# Tuning a nanobody against an HTH cro/C1-type domain

The starting design is a 116-residue nanobody that sits against a largely hydrophobic patch of helices and loops on an HTH cro/C1-type domain-containing protein. All the structures and binding changes here are computed, not measured.

The target sequence: MKTKVKELRTEVKMTQQQLADLVYVSSRTIISIEKGQYSPSLMLAYRMAQVFGVTVEDLCCLKENKELEDRQYEDL

The starting nanobody: EVQLVESGGGLVQPGRSLTLSCAASGFDVELFFVGWYRQAPGKQRELVAAILRVGIVYADSVKGRFTISRDNAKNSIYLQMNSLRPEDTALYYCAALRRYSTKMYWGQGTQVTVSS

Residues are numbered sequentially along each chain, without an antibody numbering scheme. All three of the nanobody's binding loops, or CDRs, take part. In CDR1, F32 rests on target G53, and F33 covers target V12 and M14. In CDR2, L52 meets target V51, V54 lies against target Q50 and V51, and V57 reaches target Q18 and L22. In CDR3, T102 touches target L8, while M104 lies across target E11 and V12 and makes a backbone hydrogen bond to E11. From the framework, Y37 leans on target V12 and K13 and hydrogen-bonds to the V12 backbone.

1. What does F32A/V54N do to the starting design? It is predicted to stabilize the complex. In CDR1, alanine gives up the contact that phenylalanine makes with target G53. In CDR2, valine's packing against target Q50 and V51 gives way to an asparagine that only grazes them and R47. A polar side chain may suit this partly polar edge, but thinner contacts do not explain the gain, and neither mutation can claim it alone. This variant becomes the running best.

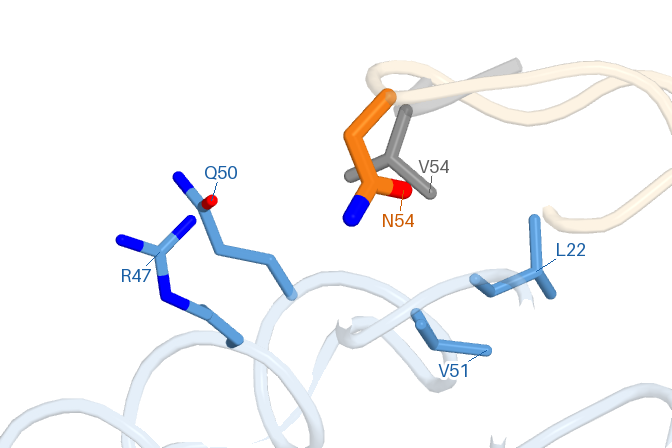
V54N beside target L22, R47, Q50 and V51, with the old side chain in gray, the new one in orange and target residues in blue. Dashes in these pictures mark polar contacts in a single prediction; the text counts only contacts that most of the models share.

2. How does F33M/M104I fare? It comes out far behind in the prediction. In the running best, these CDR1 and CDR3 residues both press on target V12, with F33 also covering M14 and M104 covering E11. The variant has no reliable placement on the target. Both replacements are hydrophobic, which suggests that shape matters at one or both positions.

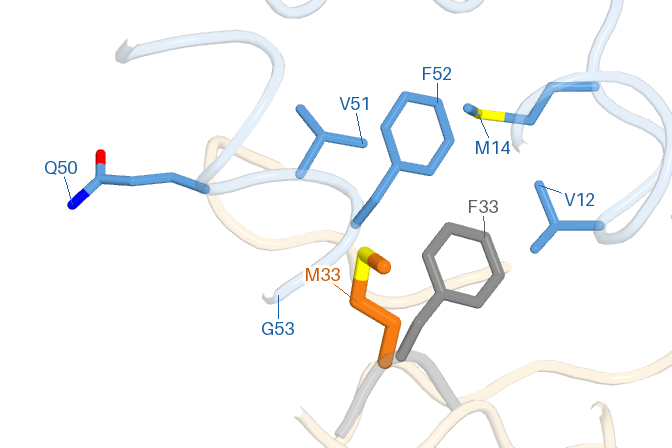
F33M laid onto the earlier pose, near target V12, M14, V51 and F52.

3. What about N54L/Y100E? The prediction is essentially unchanged. Leucine in CDR2 settles against target R47 and Q50, which asparagine only brushes. In CDR3, glutamate loses tyrosine's backbone hydrogen bond with target G53 and its packing against target V54, and framework R45 and W106 let go of target K13. Gains and losses may cancel, and neither mutation is kept.

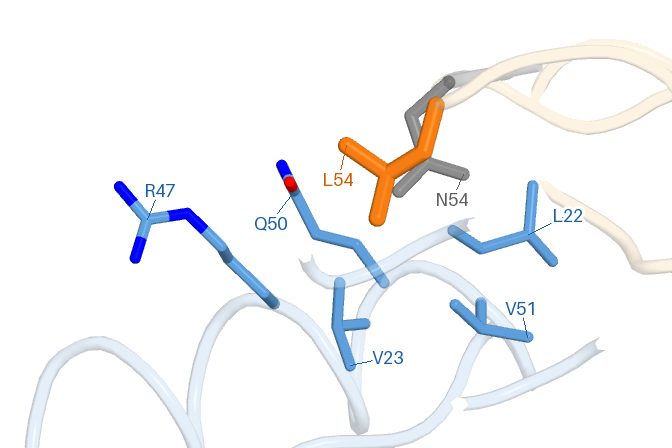
N54L beside target R47, Q50 and V51.

4. What happens with M104N alone? It is predicted to destabilize the complex severely. Methionine lays a long, flexible, nonpolar side chain over target E11 and V12, and with asparagine there the nanobody finds no convincing binding position. A short polar amide is probably a poor cover for V12. With no second mutation involved, the loss belongs to position 104.

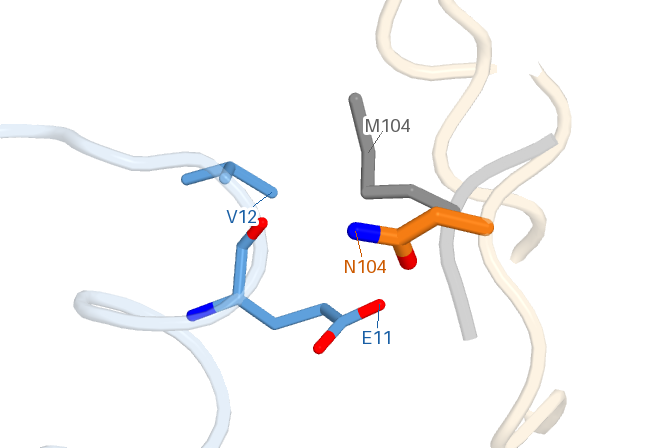
M104N laid onto the earlier pose, next to target E11 and V12.

5. Where does N54V/M104Y land? It comes out far behind in the prediction. Binder position 54 returns to its starting valine, and a rigid ring replaces the methionine over target E11 and V12. The resulting complex is too uncertain to read contacts from. Since the starting design docks with that valine, tyrosine is the likelier cause, though the pair does not prove it.

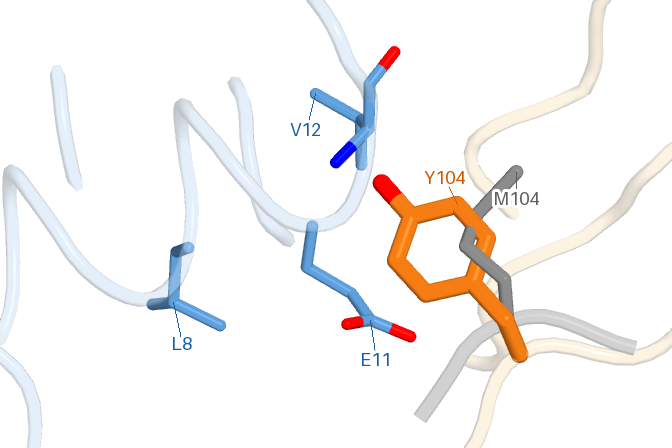
M104Y laid onto the earlier pose, with target L8, E11 and V12.

6. Does L52F/Y100R shift the balance? The variant is about level with the running best in the prediction. Phenylalanine in CDR2 covers target L22 and V51 just as leucine does, so this spot seems to accept either hydrophobic side chain. Arginine loses the backbone bond to target G53 and only skims target V54 and D58. Meanwhile binder N54 gains a hydrogen bond to target Q50, and binder V57 leaves target L22. The running best stays.

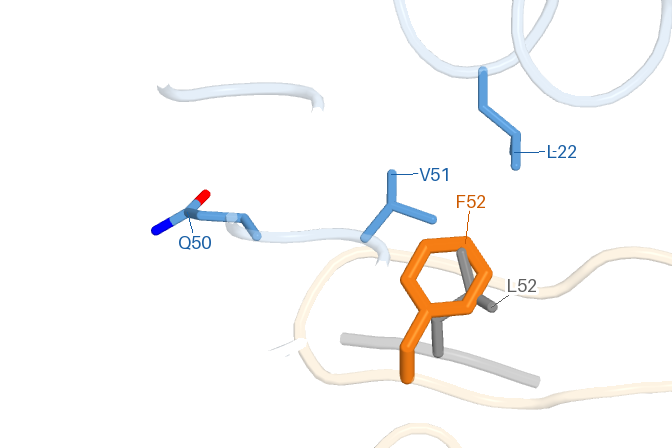
L52F beside target L22, Q50 and V51.

7. What comes of V34M/Y100G? The pair is predicted to stabilize the complex. Position 34 in CDR1 has no lasting target contact before or after. Glycine at 100 keeps the backbone-to-backbone hydrogen bond with target G53 while shedding the ring that rests on target V54, and framework R45 and W106 lose touch with target K13. Glycine's flexibility may let CDR3 make that bond more comfortably, or methionine may help within the nanobody's fold. Both mutations join the running best.

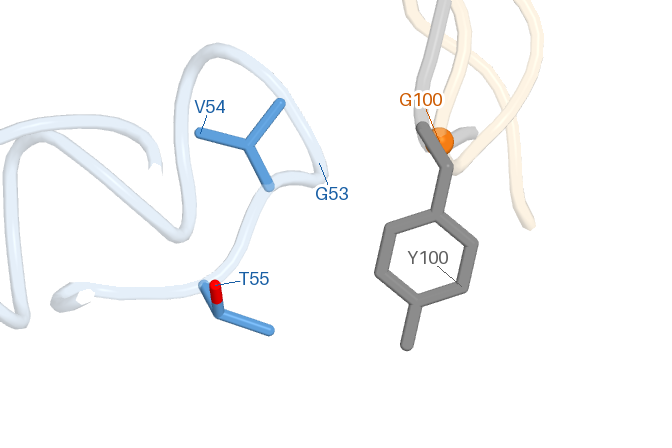
Y100G beside target G53, V54 and T55.

8. How does the complex respond to F33N/A59E? This variant is predicted to destabilize it greatly, and no dependable binding mode emerges. Asparagine removes the ring covering target V12 and M14, while glutamate puts a charge in CDR2 where alanine just reaches target Q18. Lost hydrophobic cover is a plausible cause, but the two effects cannot be separated.

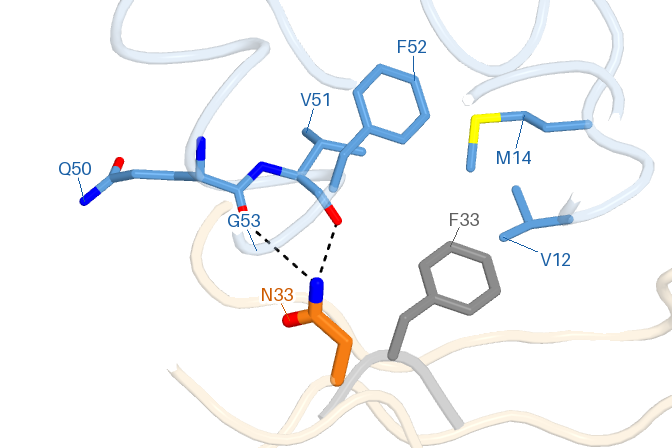
F33N with target V12, M14, V51 and F52.

9. What does K103N change? Predicted stability stays much the same, and the mutation is not kept. This CDR3 lysine lightly touches target E11, whereas asparagine lightly touches target Q50, because the nanobody now sits differently. The tie therefore compares two arrangements and says little about asparagine in the original one.

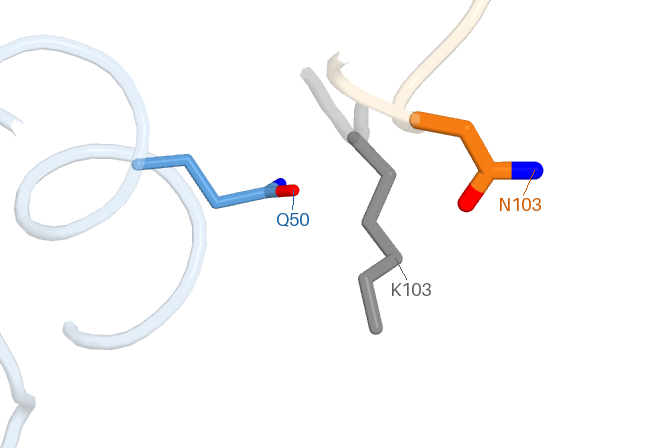
K103N near target Q50, with the old binder laid onto the new pose.

10. How does V57Y/G100N compare? It comes out far behind in the prediction. Tyrosine in CDR2 keeps valine's contacts with target Q18 and L22 and adds a hydrogen bond to Q18, while asparagine preserves the backbone bond to target G53. Binder N54 and W106 gain packing against target Q50 and K13 respectively, but framework L47 loses target K13 and M14. The bulkier tyrosine may displace that framework contact, although the contacts do not clearly account for so large a drop.

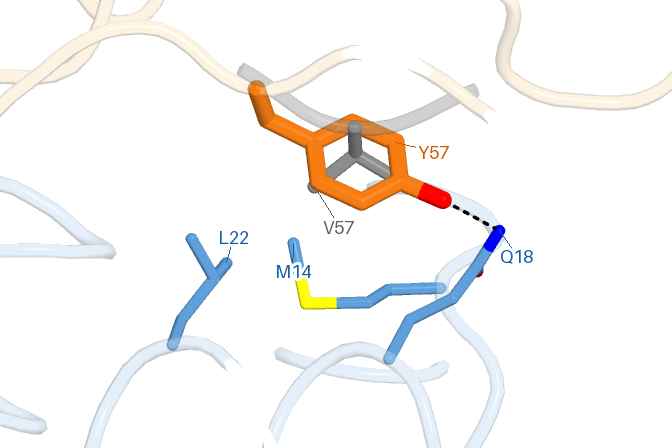
V57Y beside target M14, Q18 and L22.

11. What is the effect of Y58T/M104R? The pair is predicted to destabilize the complex sharply. In the running best, Y58 in CDR2 makes a backbone hydrogen bond to target Q18, and M104 covers target E11 and V12. Arginine might look like a partner for E11, yet the variant cannot be placed with any certainty. Its charge may sit badly beside V12, and the threonine could contribute too.

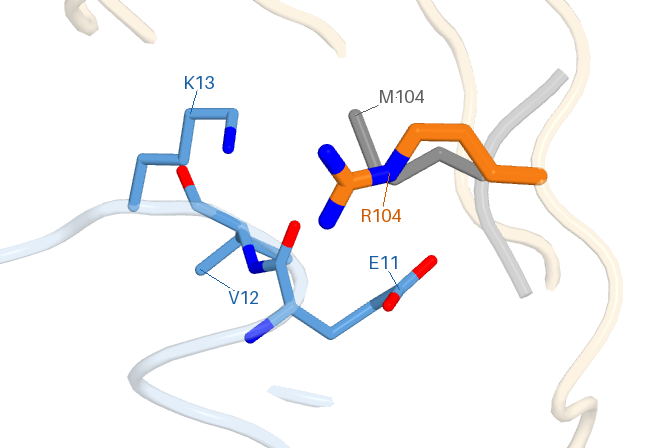
M104R laid onto the earlier pose, near target E11, V12 and K13.

12. And M104W by itself? It roughly ties with the running best in the prediction. The nanobody adopts another pose, in which tryptophan lies against target Q50 and V51 and hydrogen-bonds to Q50, in place of methionine's contacts with E11 and V12. The large ring apparently finds a different home, so this is no evidence that it fits methionine's. Methionine stays.

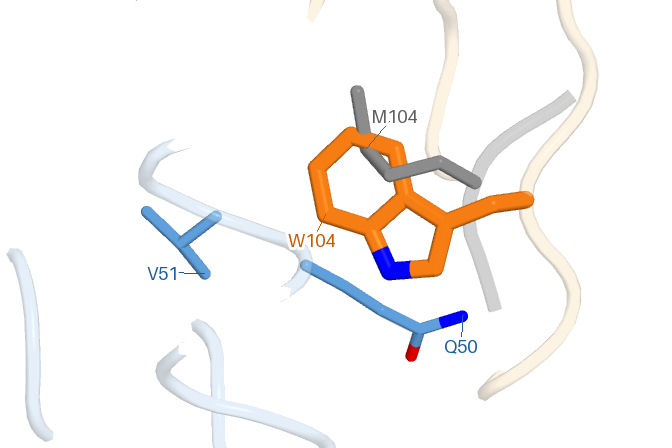
M104W beside target Q50 and V51, with the old binder laid onto the new pose.

13. What do the neighboring mutations V57Y/Y58L do? They come out far behind in the prediction. Binder V57 normally rests against target Q18 and L22, with Y58 making its backbone bond to Q18, but the variant has no well-defined docking position. Both variants with tyrosine at 57 do badly, which hints at a size limit, though each carries a second mutation.

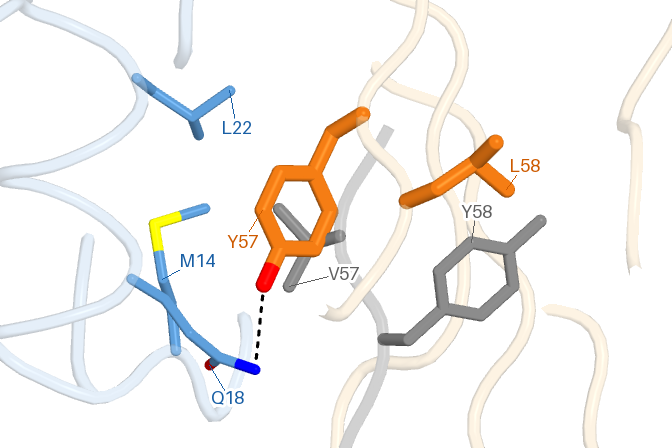
V57Y and Y58L with target M14, Q18 and L22.

14. Where does S101K leave the design? It is predicted to stabilize the complex substantially and becomes the running best. The CDR3 residue itself does little at the interface: serine brushes target V54, and lysine brushes target L8 and V54. Elsewhere, binder K103 forms a salt bridge with target E11, and framework W106 regains target K13. The benefit may be indirect, arising from how the loop sits or from its extra positive charge.

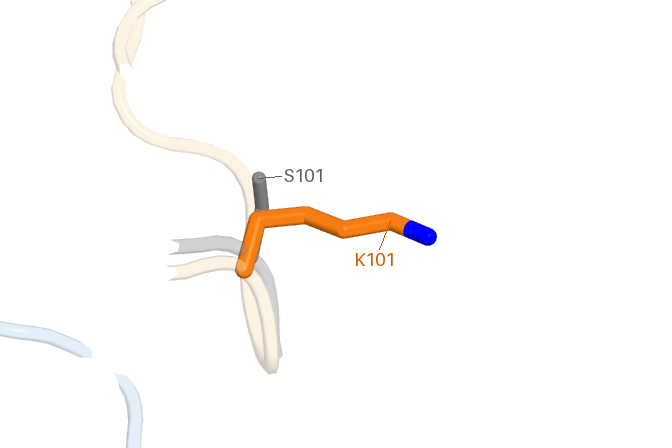
S101K, with no target residue close enough to be drawn.

15. What follows from K103H? The prediction hardly moves, and lysine is retained. Histidine trades the salt bridge with target E11 for a glancing contact. Exposed salt bridges often contribute little because water competes for both charges, and this result suggests the bridge alone does not explain the gain from S101K.

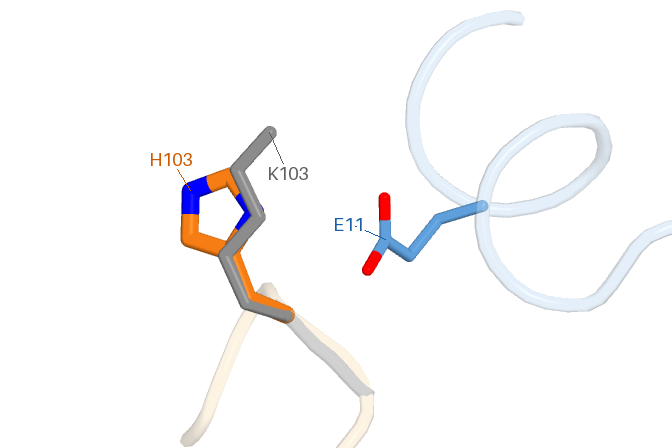
K103H beside target E11.

16. How does F33Y turn out? It is predicted to destabilize the complex. Phenylalanine in the running best touches target V12, M14 and V51. Tyrosine keeps the first two but loses V51, and framework L47 parts from target M14. The only chemical addition is a hydroxyl, which probably fits poorly among these nonpolar side chains.

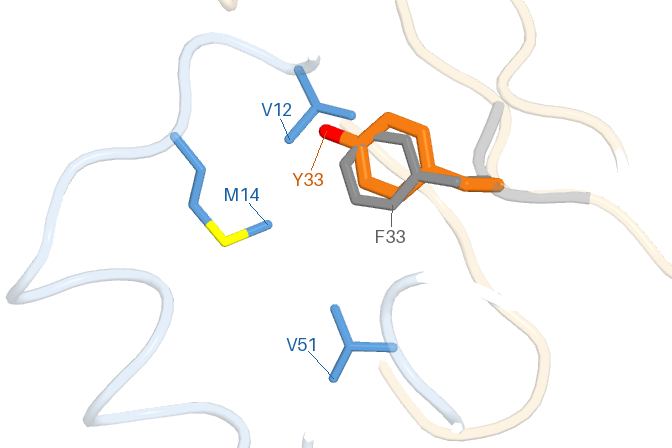
F33Y among target V12, M14 and V51.

17. What does F33I/K101W bring? It comes out far behind in the prediction. Isoleucine keeps target V12 and picks up F52 but loses M14 and V51, while tryptophan makes no consistent contact. Binder L52 gains target M14 and binder K103 packs against target E11. However, in CDR3, L97 comes away from target V12 and F52, and G100 loses its bond to target G53. Either mutation could be unseating that loop.

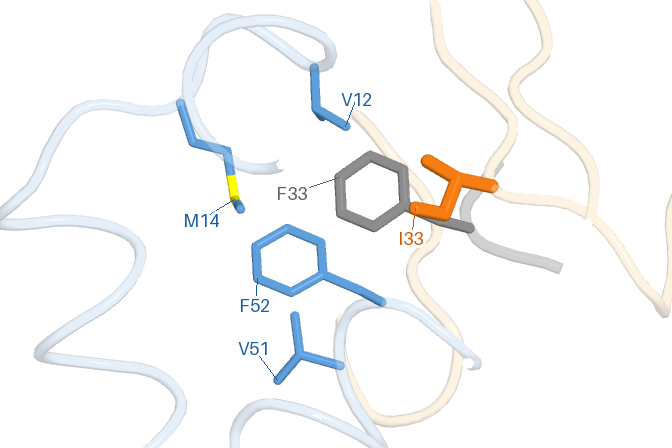
F33I among target V12, M14, V51 and F52.

The overall best is variant 14, which carries F32A/V34M/V54N/Y100G/S101K. It comes out far ahead of the starting design in the prediction, with a confidently modelled interface.

Its sequence: EVQLVESGGGLVQPGRSLTLSCAASGFDVELAFMGWYRQAPGKQRELVAAILRNGIVYADSVKGRFTISRDNAKNSIYLQMNSLRPEDTALYYCAALRRGKTKMYWGQGTQVTVSS

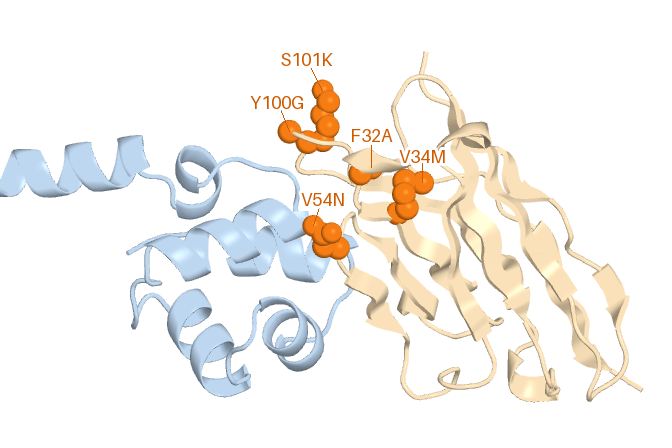
The whole final complex, with the target in pale blue, the binder in pale orange and side chains that differ from the start as orange spheres.

So what does this target want? The predictions favor well-fitted hydrophobic cover around target V12, supplied by binder F33, Y37, L97 and M104. Phenylalanine is the preferred residue at 33, where it also spans target M14 and V51 and where even an added hydroxyl costs something. At 104, flexible methionine is the only residue tried that supports this pose. Asparagine there is strongly disfavored, as are the paired variants containing isoleucine, tyrosine or arginine, and tryptophan draws level in a different pose.

Around that center, the predictions favor a hydrophobic residue at binder 52 against target L22 and V51, and keeping compact V57 and its neighbor Y58 beside target Q18. Framework R45, L47 and W106 gather around target K13. In CDR3, the favored design has glycine at 100 bonding to the backbone of target G53, lysine at 101, and T102 against target L8, while the salt bridge from 103 appears optional. The changes to avoid are polar or differently shaped replacements at 33 and 104, and probably extra bulk at 57. More contacts are no guarantee of stronger predicted binding, since the gains here come from side chains that end up touching the target lightly or not at all.